Side-chain variants of a nanobody against a bacterial DUF4440 domain-containing protein

The starting design is a 126-residue nanobody (VHH), modelled with all three CDR loops against a bacterial DUF4440 domain-containing protein. All structures and binding changes described here are computed, not measured in the lab.

Target: MKKAILLAAIAATTACTSLHVPPSNAELKQQVADTERAFAGTMAKRDHQAFVTFLADETIFYSGSKALRGKDTVAAEWKAFYEKPEAPFSWEPDQVEVLDSGTLAHSSGPVRDPQGKVTARFNSVWRLEAPGKWRIVFDKGERVCDCKKQ

Starting design: EVQLVESGGGLVQPGGSLRLSCAASGRTFSINTMAWYRQAPGKGRELVAGISIYSVTYYADSVKGRFTISRDNAKNTLYLQMNSLRPEDTAVYYCAAATEDFLVPGVVTEEDFDYWGQGTLVTVSS

Here is the predicted structure of the unmutated complex.
């Protein structure tokens, strides 16, 4: 008991440095929206290295029904989108929600071709990994269906 | 469903050029990834080039710099411009299409393509 108390006291002193007022849900929504915009900005700037910095180590990106698992795999496979001078698409968030826990968020919005036509919607799941630092843990886009063409 | 019809094959001398076309019909709005495959006599079918709906292209090493894949979405047509042709390019060339939104080339395999054309023969010989 006395040794366990000493170990707990050491851990407690390190934990006490985080007792400030936590960000509100609204403030966290704004952080995620800004993070998503910066993430989309990497495509506009043709900056693949910056893209990689947004990836969680265990991130999963979908390509159709197939899962690209892990930061290194996603970085390698997405490099093809960054190779030409013209960005193949752009996106912006139009919906952001953050769990009440503040630990996970979902963002979504339109994906546009270079002419500005909406071709898909993205869906991102972000994990809070440090104050103000969100990393993407899931990415899945879905094409806008033209299934009832006249 | 979707029907794919290749054209533009033929006999050509080494160093020559051909342009293959693949006309898609039917439910063409469901097509996302397209590719050209080829099969030489007595060999398995191999990837030549692919193109995603986002115009991301990929090429087999054996054709890089000589072949160009492109697509015209308004005409629902896939193209393969083949330059500097060699005898080893002799094969039946197949157009293939997938309905899944495959964004990147590293995970797409032959089994991922839902629709195939009947092929067009390219013969490169003097």
């Amino acid at each position: 008991m006395k040794k366990a108390i000493l170990l707990a006291a050491i851990a407690a002193t390190t934990a006490c440095t985080s007792l400030h007022v936590p960000p509100s849900n609204a403030e966290l929504k704004q952080q995620v929206a800004d993070t998503e915009r910066a993430f989309a900005g990497t495509m506009a700037k043709r900056d693949h290295q910056a893209f990689v910095t947004f990836l969680a180590d265990e991130t999963i990106f979908y390509s159709g029904s197939k899962a690209l698992r892990g930061k290194d795999t996603v970085a390698a496979e997405w490099k093809a989108f960054y190779e030409k001078p013209e960005a193949p698409f752009s996106w912006e968030p139009d919906q952001v929600e953050v769990l009440d826990s503040g630990t996970l968020a979902h963002s979504s919005g339109p994906v546009r071709d270079p002419q500005g036509k909406v071709t898909a919607r993205f869906n991102s799941v972000w994990r809070l990994e440090a104050p103000g630092k969100w990393r993407i843990v899931f990415d899945k886009g879905e094409r806008v269906c033209d299934c009832k063409k006249q | 469903e979707v029907q794919l019809v290749e054209s533009g094959g033929g006999l050509v001398q080494p160093g020559g050029s051909l342009r293959l076309s693949c006309a898609a019909s039917g439910r063409t709005f469901s097509i996302n990834t397209m590719a050209w495959y080829r099969q030489a006599p007595g060999k398995g079918r191999e990837l030549v080039a692919g193109i995603s709906i986002y115009s991301v292209t990929y090429y087999a090493d054996s054709v890089k710099g000589r072949f160009t894949i492109s697509r015209d979405n308004a005409k629902n047509t896939l193209y393969l411009q083949m330059n500097s042709l060699r005898p080893e390019d002799t094969a039946v060339y197949y157009c293939a299409a997938a309905t899944e939104d495959f964004l990147v080339p590293g995970v797409v395999t032959e089994e991922d393509f839902d629709y195939w054309g009947q092929g067009t023969l390219v013969t490169v010989s003097s």

Numbering is sequential along each chain, not by an antibody scheme. Binder Asn32 (CDR1) and Ile53 (CDR2) meet target Arg143, while CDR2 residues Tyr54 and Val56 rest on target Phe89 and Phe81, respectively. CDR3 follows the target from Ser63 to Leu68, reaches the helix carrying Glu77 and Phe81, and forms a salt bridge from its own Asp112 to target Lys66. Each swap is compared with the working design, the best variant up to that point.

The first swap, V104L, lengthens a CDR3 valine that lies against target Glu77 and Phe81. In the prediction, it appears to be neutral, and valine stays. Leu104 keeps both contacts and adds a backbone hydrogen bond to target Ser63, while binder Tyr54 gains one to target Thr119. The site seems to accept a larger nonpolar group without rewarding it.

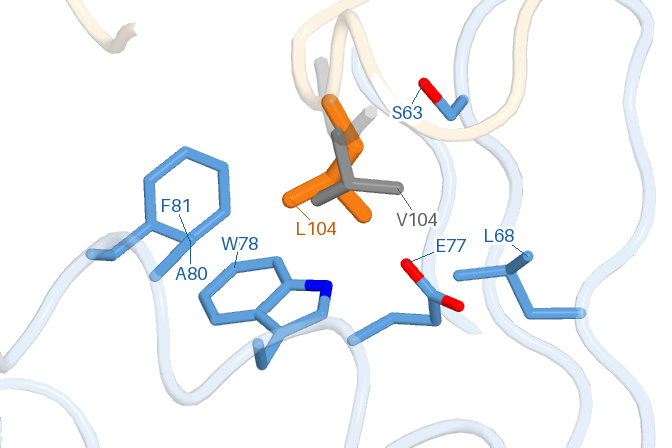
V104L is shown with the old side chain in gray, the new one in orange and target residues, including Ser63, Glu77 and Phe81, in blue. The close-ups each come from a single predicted structure, whose polar contacts are dashed; the text counts only contacts that most of the models share.

F102V replaces the CDR3 phenylalanine that leans on target Lys66. The predicted effect on binding is strongly detrimental, and the swap is dropped. No reliable pose emerges, but a short, branched valine plausibly cannot cover the surface that the ring does.

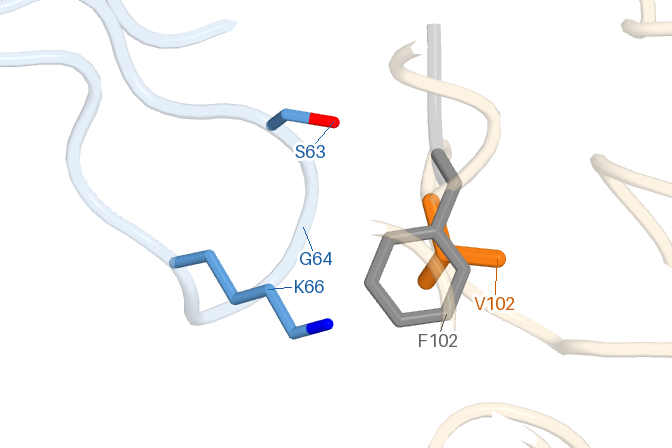
F102V is shown beside target Ser63, Gly64 and Lys66.

V104N puts a polar amide in place of the binder valine touching target Glu77 and Phe81. When it is applied, binding is expected to weaken, so Val104 remains. The complex cannot be modelled with confidence. Since leucine is tolerated here, the likely requirement is a nonpolar partner for the target's phenyl ring.

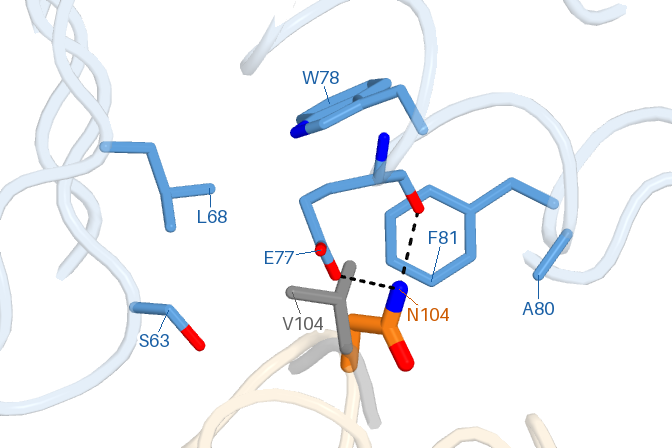
V104N is shown among target residues including Leu68, Glu77, Trp78 and Phe81.

D101Y replaces a CDR3 aspartate that lies against target Arg143 and shares a backbone hydrogen bond with target Gly64. As modelled, the swap appears to boost binding, and it enters the working design. Tyr101 spreads over target strand residues Ala120, Gly141, Glu142 and Arg143. Binder Tyr54 also gains target Pro88 and Asp113, although binder Ile53, Phe102 and Leu103 each give up a contact. The ring probably buries strand surface that the small, charged aspartate leaves exposed.

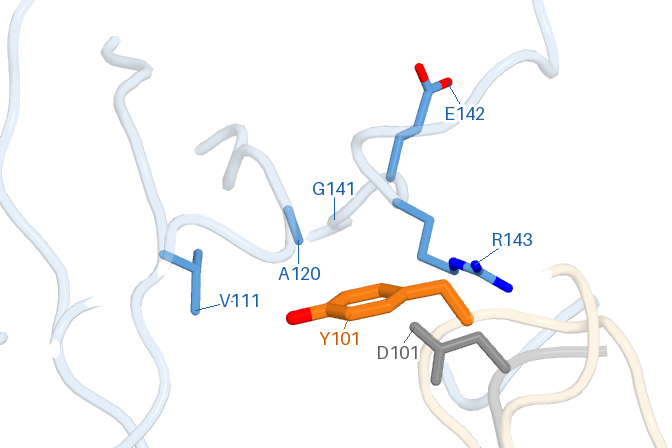
D101Y is shown with target Val111, Ala120, Gly141, Glu142 and Arg143.

L103N alters a CDR3 leucine that, in this working design, only grazes target Ser63 and Gly64. The computed effect on binding is severely detrimental, and leucine is retained. The variant has no dependable pose, and those light contacts do not explain the loss. One possibility is that the nearby aromatic residues of the target helix need a hydrophobic neighbor.

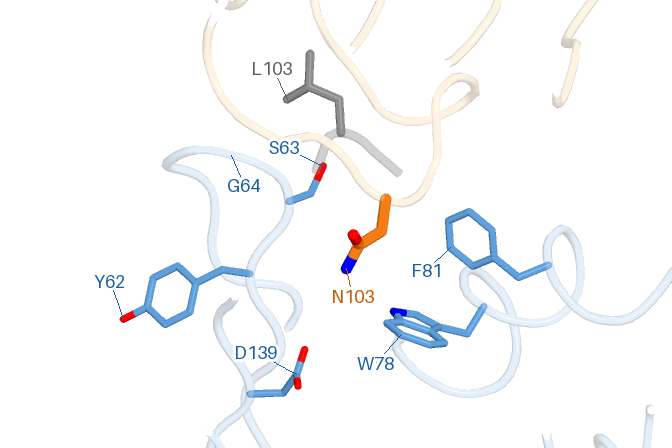
L103N is laid onto the earlier design's pose, near target residues including Ser63, Gly64, Trp78 and Phe81.

S30D adds a negative charge in CDR1, where the serine's backbone hydrogen-bonds to target Arg143. With this swap, predicted binding persists about unchanged, and Ser30 stays. Asp30 merely brushes the arginine, which gains a backbone hydrogen bond from binder Thr99 instead. No salt bridge forms, which may be why the charge brings no benefit.

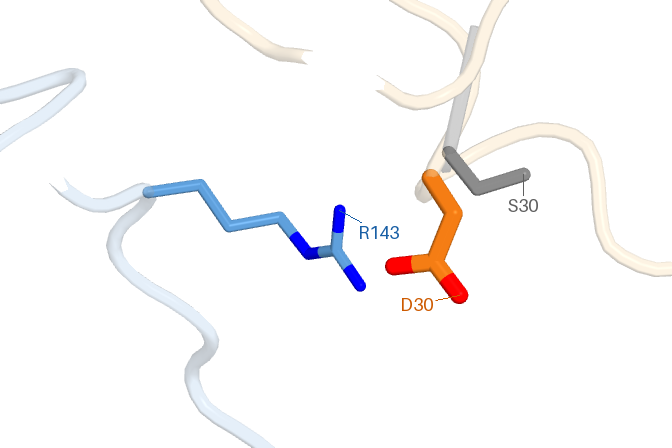
S30D is shown with target Arg143.

S55N changes a CDR2 serine in marginal contact with target Lys84. By the calculation, it appears to be neutral and is not carried forward. Asn55 makes no lasting contact, and the bond from binder Ser30 to target Arg143 is lost. Position 55 probably lies too near the rim for either side chain to matter much.

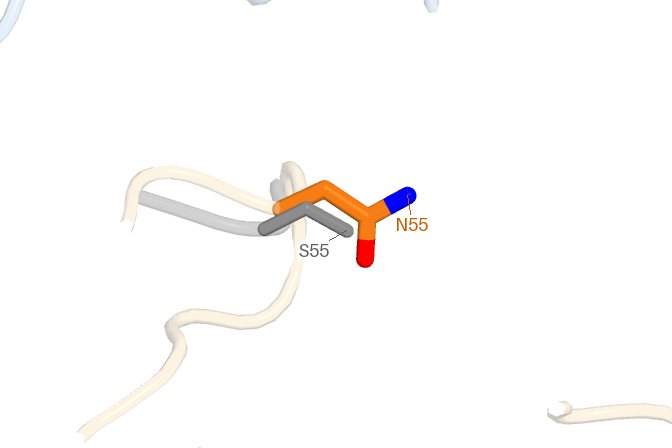
S55N is shown with no target residue close enough to draw.

Y54H replaces the CDR2 tyrosine that sits against target loop residues Pro88, Phe89 and Asp113 and hydrogen-bonds to target Thr119. The modelled effect on binding is detrimental, so tyrosine is kept. His54 holds on to Phe89 and the Thr119 bond but loses Pro88 and Asp113. This suggests that the breadth of the tyrosine ring matters beyond its hydrogen bond.

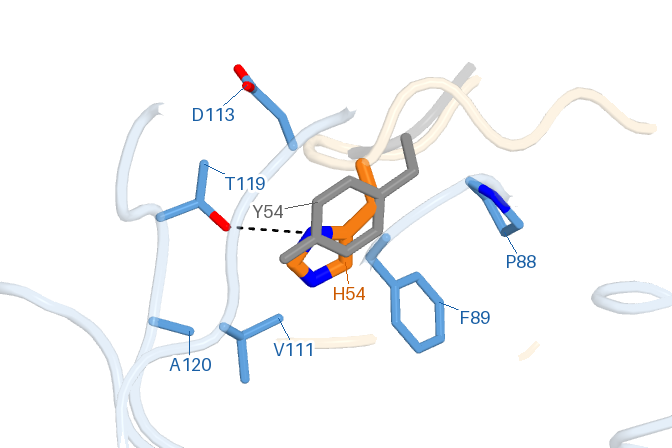
Y54H is shown with target residues including Pro88, Phe89, Asp113 and Thr119.

Y54D exchanges the same tyrosine, with the same partners, for a short carboxylate. Once it is applied, binding is predicted to weaken sharply, and the design is set aside. Asp54 scarcely reaches target Lys84 and Pro88, and the pose shifts: binder Val56 leaves target Phe81, while binder Tyr101 trades target Gly141 for Val111 and Thr119. The decline from tyrosine through histidine to aspartate fits a site that prefers a large, uncharged ring.

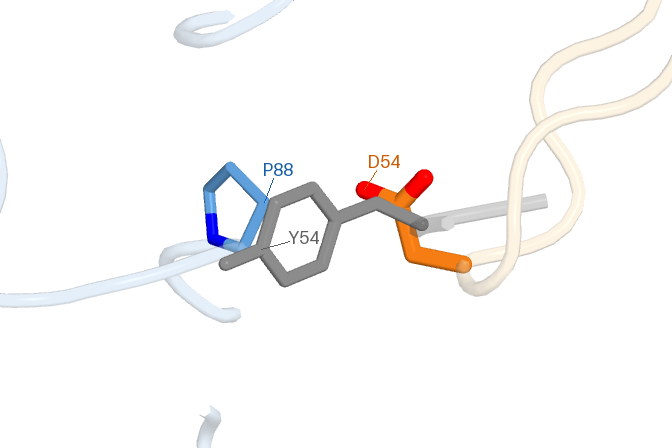
Y54D is shown near target Pro88, with the old binder laid onto the new pose.

G106S gives a side chain to a CDR3 glycine that only skims Glu77 on the target helix. In the prediction, it appears to boost binding, and it joins D101Y in the working design. Ser106 hydrogen-bonds to Glu77. Binder Ile53 returns to target Arg143, and the backbone bond with target Gly64 passes from binder Phe102 to Tyr101. A small hydroxyl donor suits the carboxylate and likely explains the gain, though the loop's adjustment may contribute.

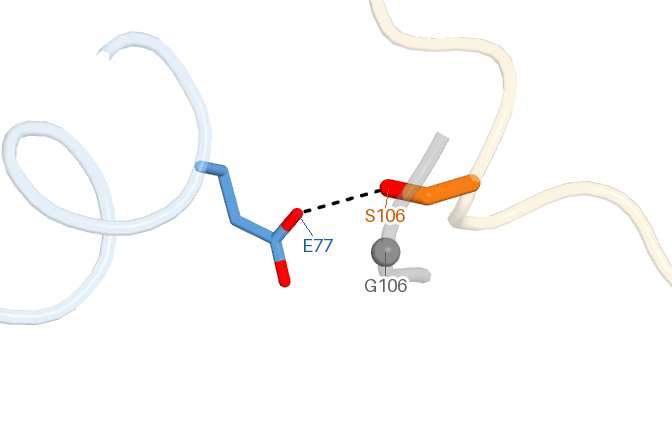
G106S is shown with target Glu77.

I53D places an acid where the CDR2 isoleucine rests against target Arg143. The predicted effect on binding is strongly detrimental, and Ile53 stays. Asp53 does form a salt bridge with the arginine, but binder Tyr101 loses its packing against target Ala120, Gly141 and Glu142. The charge pair apparently cannot repay the packing lost around it.

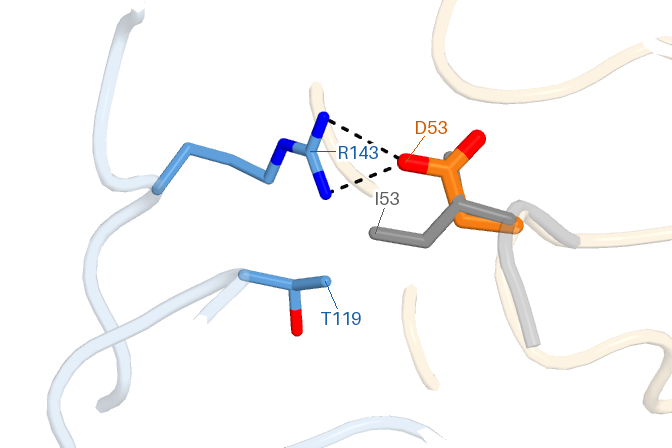
I53D is shown with target Thr119 and Arg143.

Y101M substitutes a flexible chain for the binder ring covering target Ala120 and Gly141 through Arg143. With it in place, binding is expected to weaken greatly, so tyrosine remains. Met101 touches the same residues and keeps the backbone bond to target Gly64, so its own contacts do not explain the drop. Binder Tyr54, however, loses target Pro88 and Asp113 while gaining Val111. A rigid ring at 101 may help to seat neighboring side chains.

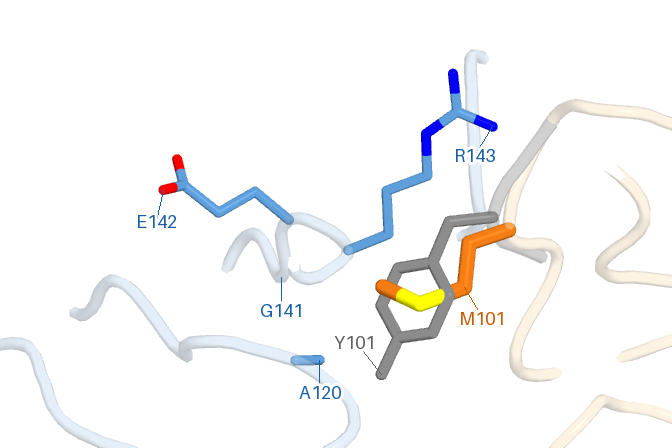
Y101M is shown with target Ala120, Gly141, Glu142 and Arg143.

F102W enlarges the CDR3 ring that now lies along target Ser63, Gly64 and Lys66. As computed, it appears to compromise binding severely and is not kept. No trustworthy pose is available to show why. Because valine also fares badly, the position seems to need about the size and shape of phenylalanine.

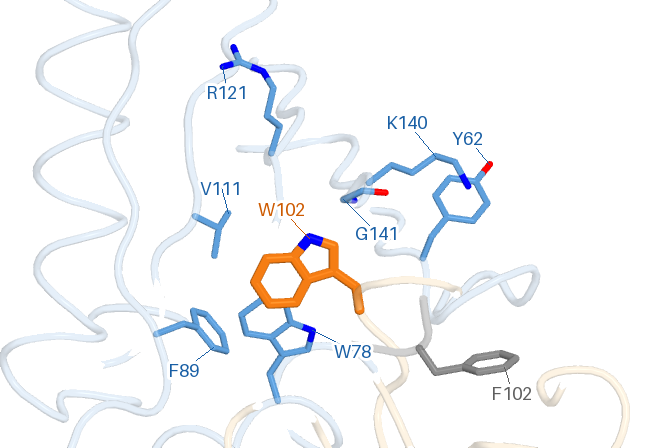
F102W is shown with target residues including Tyr62, Trp78, Phe89 and Val111.

F29W enlarges a CDR1 phenylalanine that has only a glancing contact with target Arg143. The predicted effect on binding is neutral, and the working design is unchanged. Trp29 lightly touches target Arg143 and Cys145, so probably neither ring buries much target surface.

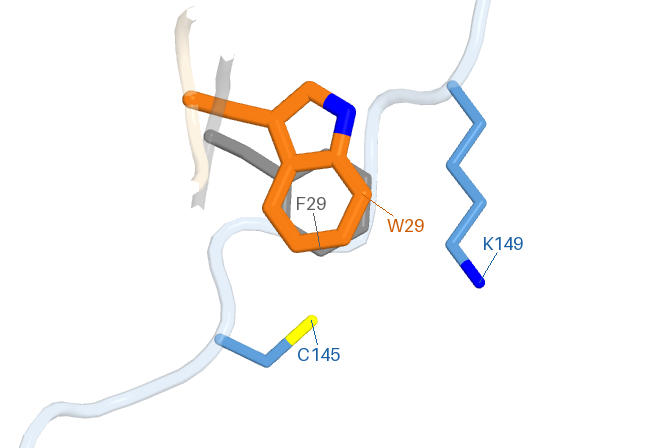
F29W is shown with target Cys145 and Lys149.

I53V trims one carbon from the binder isoleucine lying against target Arg143. When it is applied, modelled binding weakens, and isoleucine is retained. Val53 has no consistent contact with the target, and binder Asn32 loses its hydrogen bond to the arginine. Together with I53D, this points to a need for a nonpolar side chain long enough to support Arg143.

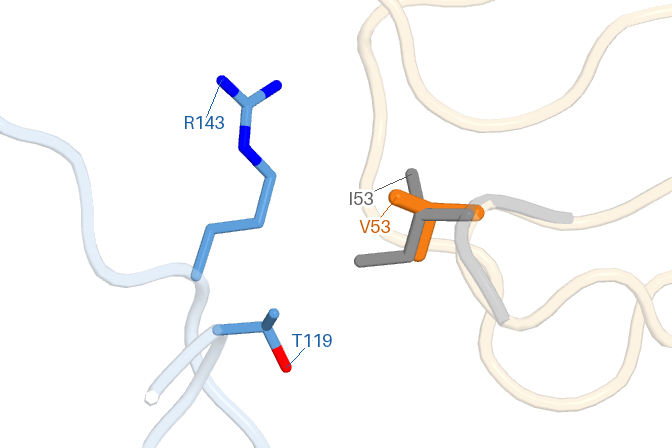
I53V is shown with target Thr119 and Arg143.

The best design overall carries D101Y and G106S. It ranks far above the start in predicted binding, and its interface is modelled with moderate confidence.

Final design: EVQLVESGGGLVQPGGSLRLSCAASGRTFSINTMAWYRQAPGKGRELVAGISIYSVTYYADSVKGRFTISRDNAKNTLYLQMNSLRPEDTAVYYCAAATEYFLVPSVVTEEDFDYWGQGTLVTVSS

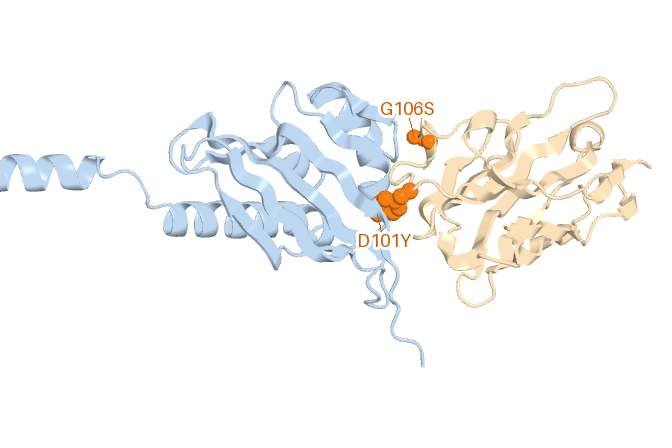
The whole final complex is shown with the target in pale blue, the binder in pale orange and the side chains from D101Y and G106S as orange spheres.

For this target, the predictions favor an interface carried by aromatic and aliphatic side chains in CDR2 and CDR3. The preferred binder rings are Tyr54 against target Pro88, Phe89 and Thr119, Tyr101 across the strand surface at target Ala120 and Gly141 through Arg143, and Phe102 along target Ser63, Gly64 and Lys66. Binder positions 103 and 104 do best when nonpolar: in the final model Leu103 meets target Trp78, Phe81 and Phe89, and either valine or leucine suits 104. Binder Ile53 supplies the reach to target Arg143, and a small hydrogen-bond donor, Ser106, complements target Glu77.

The predictions disfavor shrinking or removing the rings at binder positions 54 and 101, resizing Phe102 in either direction, placing an amide at 103 or 104, and shortening or charging Ile53, even where a salt bridge results. The swaps tried at peripheral binder positions 29, 30 and 55 make little predicted difference.